The starting design was a 64-residue minibinder that laid two helices across a helix and neighboring strands of its target, a DUF4440 domain-containing protein from Actinomycetes. Every structure here was modeled, and every verdict on binding was a prediction drawn from those models, not a measurement.

Target: MGVKMSSGPSVAAADRDVTAVADVPRRMMEAWASNDASAFASLFAPDGTMVLPGDVFQKGVDGIREFMTKCYAGPYKGTSVFGVPIDVRFTGPDTAILITQGGVMAPGEHSVAPDKEIRATWVLGKRDGAWLVEAYHNSPVRLP

Starting design: MISEIINLFIKVAKLVQKKKDKKDRKEYYKIWEKFLKISKNDDDDDDIKKIIKLLLKLLKKILK

Structure prediction before any mutation:
């Protein structure tokens, strides 16, 4: 049996950790479906950051919660999100990078419109046995 | 083993995302949720084989 090279300098991960990391987008989808800003913010580490198009930079669970509360009362009211992992790798035993593709769906819509499609990078950290979002950043798939 | 199953999920997810078919996306996440339930309980190889079979069936449908 020959040595099988991994596809780059990634760290082997426990099966449970791979599953937990890959599940983070579903947890965000669940929180968003309820338009629950507190549930959304709880995905983040206490000092986690969220960067979105349109001059959005939020740091910390309280700031993220406050921002999402306003969003769910305004532009995101009644919306849902879709996102699936398209890449997962571990850069350390407690650190992972997750790439997703998806986007926000308008009320009553069941697919992401092509001009709303986004790709996101998630930097995930394991803290006290739980995988939390250290940094979230997304951008449109299509140029404006 | 789990990495291999996750890689299959990612491959199917890319095709589901490209097709943008609501039924395929809903089916994808149903299979994912079943997989999470099995992974938590450390169930036997027969349950894992069922997940793989469901993913391959969805993949075949998408490629039609």
């Amino acid at each position: 049996m020959g040595v099988k090279m991994s596809s780059g300098p990634s760290v082997a991960a426990a099966d449970r950790d791979v599953t937990a990391v890959a599940d983070v987008p579903r947890r965000m989808m669940e929180a968003w479906a309820s338009n629950d800003a507190s549930a959304f913010a709880s995905l983040f580490a206490p000092d986690g950051t969220m960067v979105l198009p349109g001059d959005v930079f939020q740091k910390g669970v309280d700031g993220i919660r406050e921002f999402m509360t306003k969003c769910y009362a305004g532009p995101y009211k009644g919306t849902s999100v879709f996102g699936v992992p398209i890449d997962v790798r571990f850069t350390g035993p407690d650190t992972a990078i997750l790439i997703t593709q998806g986007g926000v769906m308008a009320p009553g819509e069941h697919s992401v419109a092509p001009d709303k499609e986004i790709r996101a990078t998630w930097v995930l950290g394991k803290r006290d046995g739980a995988w939390l979002v250290e940094a979230y950043h997304n951008s449109p798939v299509r140029l404006p | 083993m789990i990495s291999e199953i996750i890689n299959l999920f990612i491959k199917v997810a890319k095709l589901v995302q490209k097709k943008k078919d609501k039924k395929d996306r809903k089916e994808y996440y149903k299979i994912w949720e079943k997989f999470l339930k099995i992974s938590k309980n450390d169930d036997d190889d027969d349950d894992i084989k069922k997940i793989i079979k469901l993913l391959l069936k969805l993949l075949k449908k998408i490629l039609k």

The binder's first helix ran from target Asp15 and Val18 across the strand carrying target Phe82 to Asp87. Its second helix rested on target Ala22, Asp23, Arg26 and Met29, and also reached Phe82 and Val84. A script chose the mutations, applying each set to the current lead, initially the starting design.

## Mutant 1

In p.Lys14Phe + p.Arg25His + p.Leu36Arg, the original residues had touched target Ile86, Phe82, and the Asp23/Arg26 pair, respectively. Affinity was expected to stay about the same, so the starting design remained the lead. The mutant could not be placed reliably, leaving its contacts unknown.

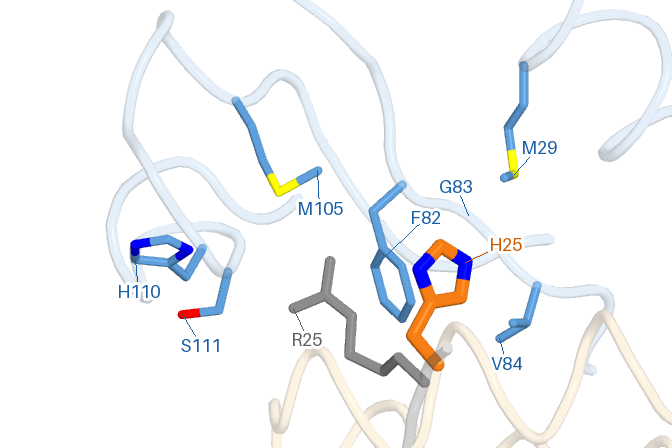
Binder p.Arg25His near target Phe82 and His110, with the old side chain gray, the new one orange and target residues blue. Here and below, any dashes link polar atoms that lie close in one sampled model; a bond that most other predictions lack is treated as absent in the text.

## Mutant 2

Next came p.Ala13Met + p.Lys14Arg + p.Lys22Val, at positions resting on target Val84, Ile86 and His110, respectively. No real change in affinity was predicted, and the set was dropped. Met13 reached target Ile86 and Gln101, Arg14 formed a salt bridge with target Asp87, and Val22 met target Pro114, while binder Ile10 lost target Pro85. Gains and losses may have canceled out.

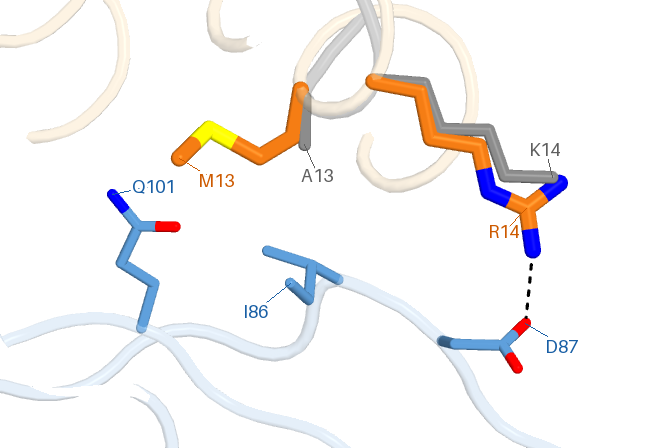
Binder p.Ala13Met + p.Lys14Arg beside target Ile86, Asp87 and Gln101, with the old binder overlaid on the new pose.

## Mutant 3

Before p.Gln17Ala + p.Phe35Met, Gln17 lay against target Phe82 and hydrogen-bonded to target Glu117, while Phe35 grazed target Thr19. The pair was expected to reduce affinity and was discarded. No dependable pose emerged, but alanine was probably too short to replace glutamine's contacts.

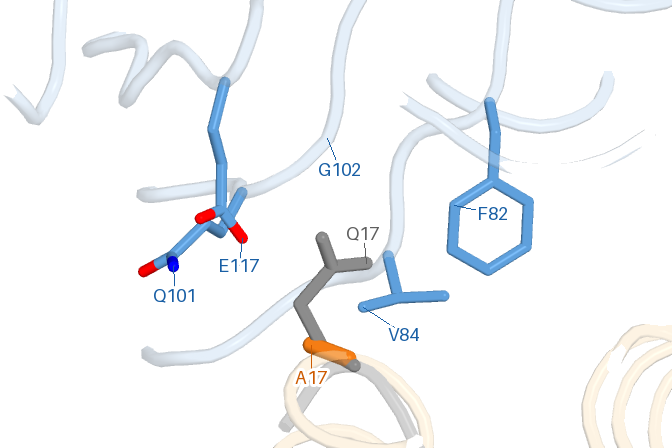
Binder p.Gln17Ala, overlaid on the earlier pose, near target Phe82, Gln101 and Glu117.

## Mutant 4

The set p.Lys20Glu + p.Tyr28Asn + p.Phe35Gln changed a loop lysine paired with target Glu117, a tyrosine on target Val84 and the phenylalanine near target Thr19. Predicted affinity fell, and the lead stood. The pose was uncertain, though turning a salt bridge into two facing acids could have contributed.

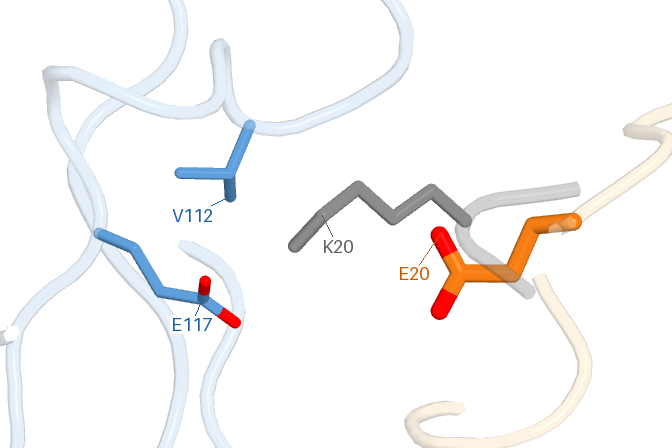
Binder p.Lys20Glu, overlaid on the earlier pose, near target Val112 and Glu117.

## Mutant 5

With p.Lys14Ala + p.Lys22Ser, small residues replaced lysines touching target Ile86 and His110. Expected affinity held level, and neither mutation was kept. Neither new residue made a lasting contact, but the binder shifted, bringing its Gln17 onto target Ile86 and its Tyr28 into a hydrogen bond with the backbone of target Pro85. Both lysines seemed dispensable here.

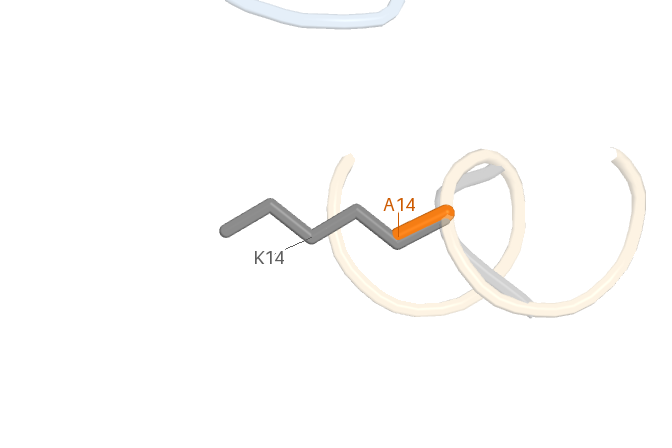
Binder p.Lys14Ala, with the old binder overlaid on the new pose and no target residue close enough to draw.

## Mutant 6

In p.Gln17Met + p.Glu33Tyr, the glutamine had contacted target Phe82 and Glu117, while the second-helix glutamate only brushed target Arg26. This pair was expected to enhance affinity greatly, and the mutant became the current lead.

In a shifted pose, Tyr33 lay against target Arg26, Met29, Phe82 and Val84 and hydrogen-bonded to the backbone of target Gly83. Met17 met target Gln101, and binder Lys40 gained a salt bridge to target Asp23. A ring spanning the target's helix and strand offered a plausible explanation, although neither mutation was tested alone.

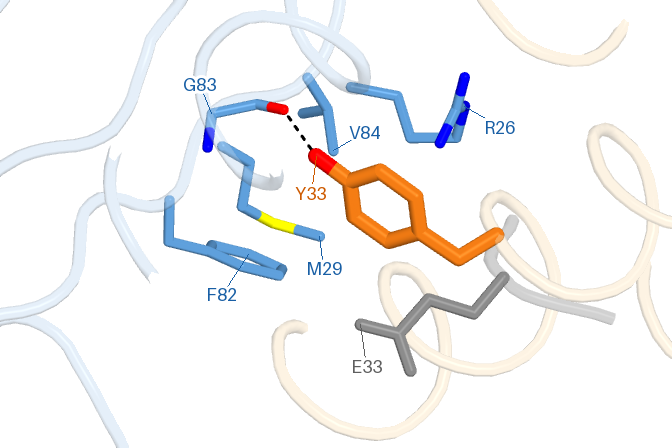
Binder p.Glu33Tyr among target Arg26, Met29, Phe82, Gly83 and Val84, with the old binder overlaid on the new pose.

## Mutant 7

The pair p.Ile6Glu + p.Met17Glu altered first-helix residues touching target Val18 and Gln101, respectively. A large loss of affinity was predicted, and the lead was retained. There was no trustworthy pose, but burying charges where nonpolar side chains had sat was probably costly.

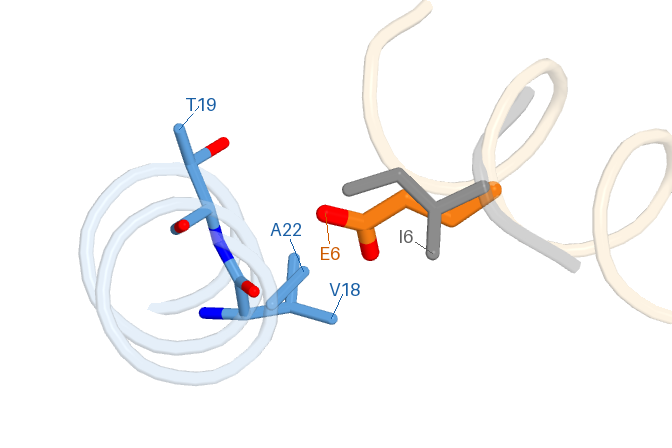
Binder p.Ile6Glu, overlaid on the earlier pose, near target Val18, Thr19 and Ala22.

## Mutant 8

In p.Met1Asn + p.Ile6Asp + p.Tyr29Phe + p.Tyr33Arg, the first two positions had touched target Val11 and Val18, and both tyrosines had covered target Phe82 and Val84. The combination was expected to reduce affinity sharply and was rejected. Its placement was unresolved; the charges at binder positions 6 and 33 were likelier culprits than the conservative change at 29.

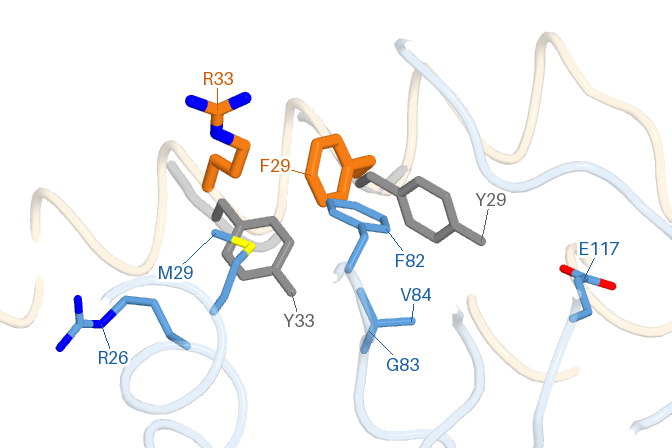
Binder p.Tyr29Phe + p.Tyr33Arg, overlaid on the earlier pose, near target Arg26, Phe82 and Val84.

## Mutant 9

Before p.Met1Arg + p.Lys22Gln + p.Arg25His + p.Ser39Leu, Met1 touched target Val11, Arg25 paired with target Glu117, and Lys22 and Ser39 skimmed target Ser111 and Thr19. Predicted affinity dropped steeply, so none was kept. Without a reliable pose, the contacts did not explain so large a loss.

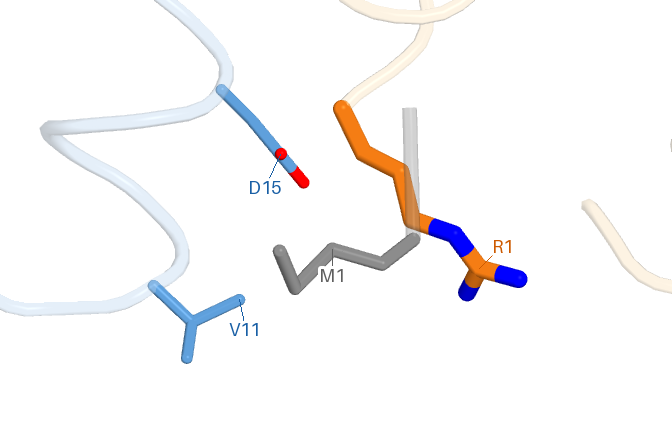
Binder p.Met1Arg, overlaid on the earlier pose, near target Val11 and Asp15.

## Mutant 10

The set p.Met17Phe + p.Trp32Met + p.Lys40Val replaced the methionine on target Gln101, the tryptophan over target Ala22, Val84 and Pro85, and the lysine paired with target Asp23. It was expected to reduce affinity greatly and was set aside. No clear pose formed, perhaps because a broad ring and a salt bridge disappeared together.

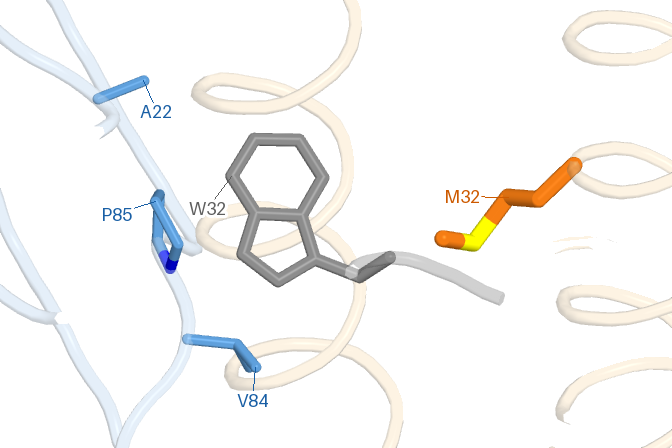
Binder p.Trp32Met, overlaid on the earlier pose, near target Ala22, Val84 and Pro85.

## Mutant 11

In p.Lys14Leu + p.Met17Leu + p.Tyr28Leu + p.Lys40Asn, the old residues had contacted target Ile86, Gln101, Val84 and Asp23, respectively. Computed affinity barely moved, and the lead stayed. Leu14 and Leu17 kept their partners, Leu28 only grazed its own, and Asn40 hydrogen-bonded to target Asp23. Binder Phe9 gained target Val84 and Pro85 as binder Tyr33 lost Val84, suggesting a roughly even trade.

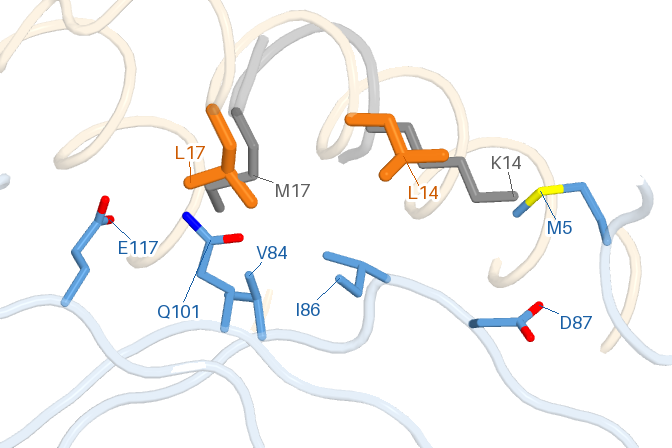
Binder p.Lys14Leu + p.Met17Leu beside target Ile86 and Gln101.

## Mutant 12

Before p.Ala13Arg + p.Tyr28Lys + p.Tyr33Glu + p.Lys40Leu, Ala13 brushed target Pro85 and Ile86, Tyr28 touched target Val84, Tyr33 spanned the target's helix and strand, and Lys40 paired with target Asp23. Much weaker binding was predicted, and the set was dropped. The pose was in doubt, but the new charges probably suited this largely nonpolar patch poorly.

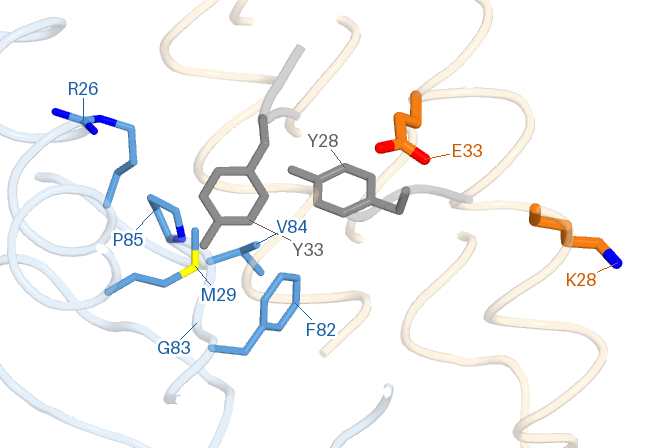
Binder p.Tyr28Lys + p.Tyr33Glu, overlaid on the earlier pose, near target Arg26, Phe82 and Val84.

## Mutant 13

The trio p.Met17Ala + p.Trp32Met + p.Leu36Met changed residues lying on target Gln101, the Ala22/Val84/Pro85 patch and Arg26, respectively. It was expected to reduce affinity substantially and went no further. Modeling gave no firm placement. All the replacements were nonpolar, so lost bulk and shape may have mattered.

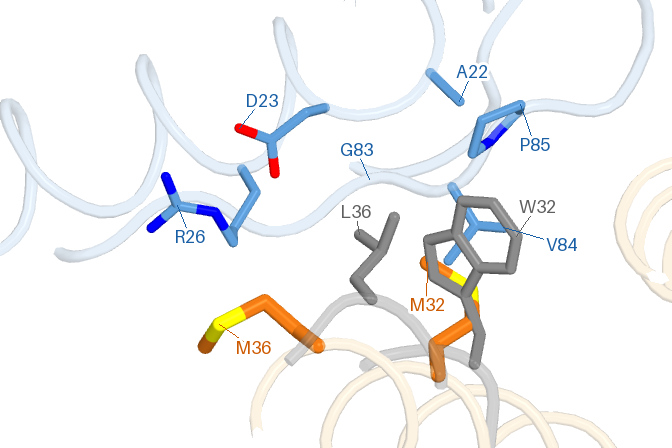
Binder p.Trp32Met + p.Leu36Met, overlaid on the earlier pose, near target Ala22, Arg26 and Pro85.

## Mutant 14

With p.Tyr33Leu + p.Ser39Tyr, the changes fell on the tyrosine spanning target Arg26, Met29 and Phe82 to Val84, and a serine skimming target Thr19. Expected affinity declined, leaving the lead in place. Leu33 retained only target Phe82. Tyr39 touched target Thr19 and hydrogen-bonded to target Asp23, and binder Ile6 also reached Thr19, but these gains apparently could not compensate.

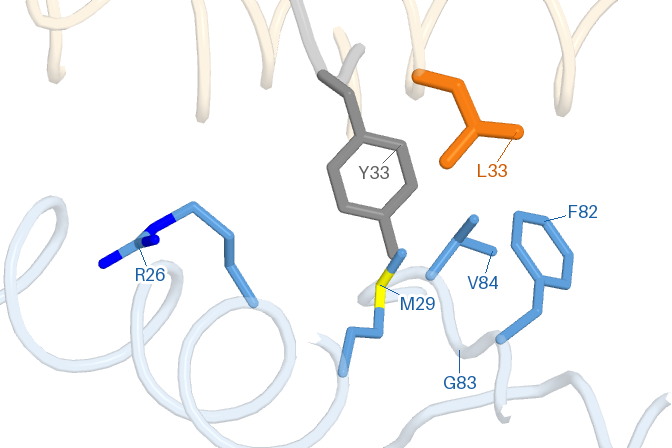
Binder p.Tyr33Leu near target Arg26, Met29, Phe82 and Val84.

## Mutant 15

In p.Ser3Leu + p.Ile6Phe + p.Ile10Thr + p.Lys22Pro, Ser3 had made a backbone hydrogen bond to target Asp15, Ile6 had touched target Val18, Ile10 had lain along target Ile86 to Val88, and Lys22 had grazed target Ser111. The set was expected to enhance affinity and became the current lead.

Phe6 nestled among target Val18, Ala22, Pro85, Val88 and Leu98, with Leu3 nearby on target Val18 and Phe90. Thr10 covered target Pro85 to Asp87, while Pro22 had no stable partner. Fuller occupation of the hydrophobic groove between helix and strands probably helped, though no single mutation could be credited.

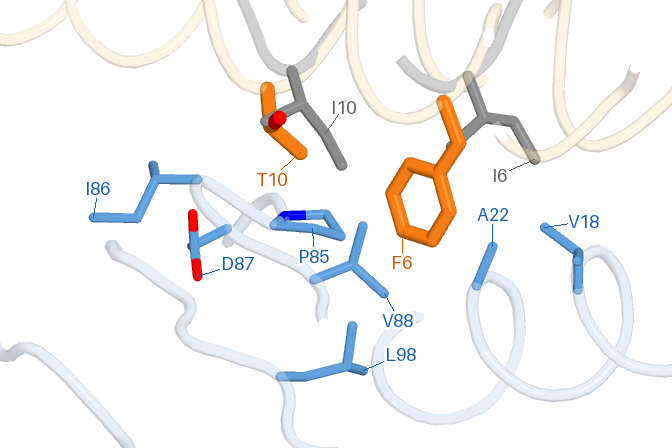
Binder p.Ile6Phe + p.Ile10Thr among target Val18, Ala22, Pro85, Ile86, Val88 and Leu98.

## Mutant 16

Next, p.Phe6Arg + p.Ala13Leu + p.Trp32Ser + p.Leu36Arg changed the phenylalanine in that groove, an alanine on target Ile86, the tryptophan over target Ala22, Val84 and Pro85, and a leucine on target Ala22, Asp23 and Arg26. Predicted affinity plunged, and the lead held. No convincing pose was found; a charge in the groove and the loss of both rings were plausible causes.

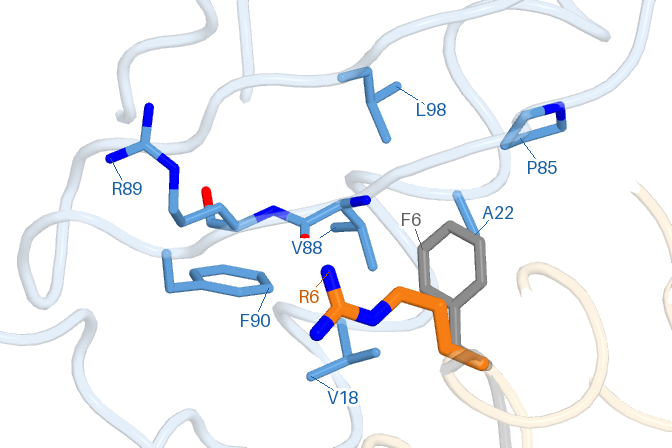
Binder p.Phe6Arg, overlaid on the earlier pose, near target Val18, Val88 and Leu98.

## Mutant 17

Before p.Arg25Met + p.Tyr28Ala + p.Trp32Tyr, Arg25 formed a salt bridge with target Glu117, Tyr28 touched target Val84, and Trp32 covered target Ala22, Val84 and Pro85. Together the mutations were expected to enhance affinity, giving a new lead.

Tyr32 hydrogen-bonded to the backbone of target Ala22 and Arg26 and leaned on Arg26 and Pro85. Met25 found target Phe82, while Ala28 scarcely reached target Val84. Binder Phe9 gained target Val84 and Pro85, although other contacts lapsed, including binder Tyr33 with target Met29. Smaller side chains may have allowed closer repacking while preserving a ring at position 32.

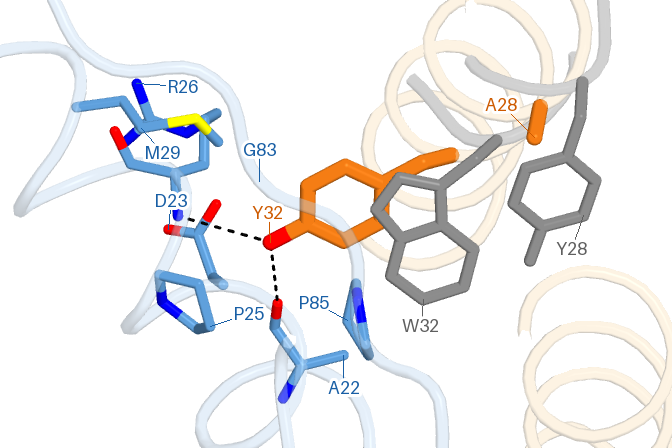
Binder p.Tyr28Ala + p.Trp32Tyr near target Ala22, Arg26 and Pro85.

## Mutant 18

In p.Ala28Leu + p.Tyr33Glu + p.Ser39Ile, Ala28 had brushed target Val84, Tyr33 by then rested only on target Arg26, and Ser39 had hydrogen-bonded to target Thr19. A reduction in affinity was expected, so the set was declined. Leu28 still only skimmed target Val84, Glu33 held no steady contact, and Ile39 touched target Thr19 without hydrogen bonds. Losing either the ring or those bonds could have been responsible.

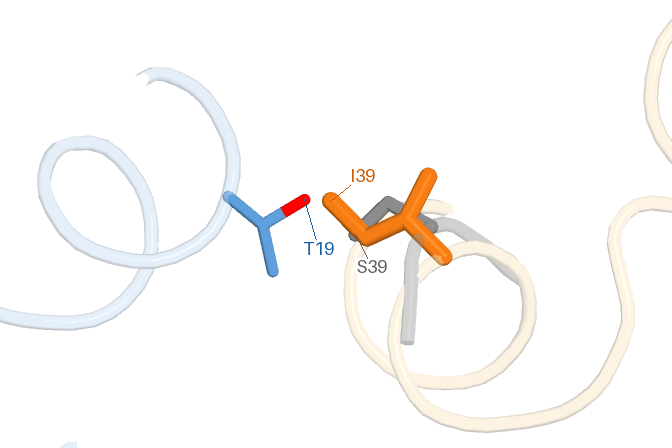
Binder p.Ser39Ile beside target Thr19.

## Mutant 19

The set p.Leu3Trp + p.Thr10Ser + p.Tyr29Phe changed a leucine on target Val18 and Phe90, a threonine along target Pro85 to Asp87, and a tyrosine on target Met29, Phe82 and Val84. Predicted affinity was essentially unchanged, and the lead remained. Trp3 added target Val88, Ser10 lost target Pro85, and Phe29 kept the same partners, suggesting that the hydroxyl at binder position 29 mattered little.

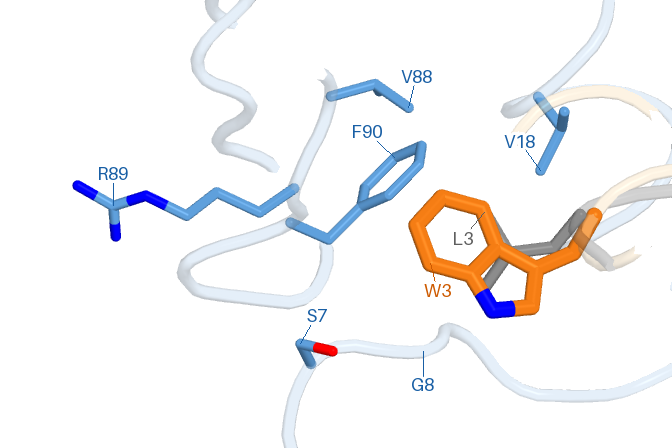
Binder p.Leu3Trp near target Val18, Val88 and Phe90.

## What the predictions favored

The best design was mutant 17, which also carried the mutations of mutants 6 and 15. Its predicted affinity was far above that of the starting design, and its interface was modeled with confidence.

Final design: MILEIFNLFTKVAKLVMKKKDPKDMKEAYKIYYKFLKISKNDDDDDDIKKIIKLLLKLLKKILK

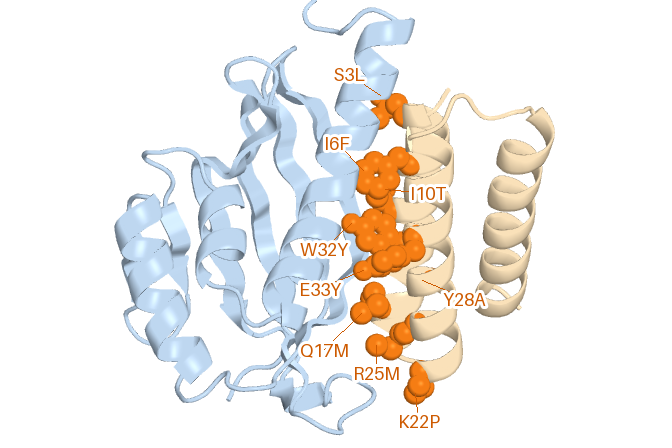
The whole final complex, with the target pale blue, the binder pale orange and side chains that differ from the start as orange spheres.

Because mutations always came in groups, the preferences at individual positions remained inferences. On the binder's first helix, the predictions favored hydrophobic bulk: Phe6 in the groove lined by target Val18, Ala22, Pro85, Val88 and Leu98, and leucine or tryptophan at position 3 beside target Phe90. Binder Phe9, a small residue at 10, and methionine or leucine at 17 extended the cover along the target's strands.

On the second helix, they favored aromatic rings: tyrosine or phenylalanine at 29 over target Met29, Phe82 and Val84, and tyrosines at 32 and 33 against target Arg26, with Tyr32 also bonding to the target's backbone. Binder Met25 and Leu36 flanked these rings. Polar contacts lay at the edges, where binder Lys20, Ser39 and Lys40 met target Glu117, Thr19 and Asp23, respectively, and binder positions 14 and 22 tolerated varied side chains.

The predictions disfavored every combination that put a charge at binder position 6, removed the ring at 32 or replaced Tyr33. Overall, they favored nonpolar and aromatic side chains across the center of the site, with charges kept to its rim.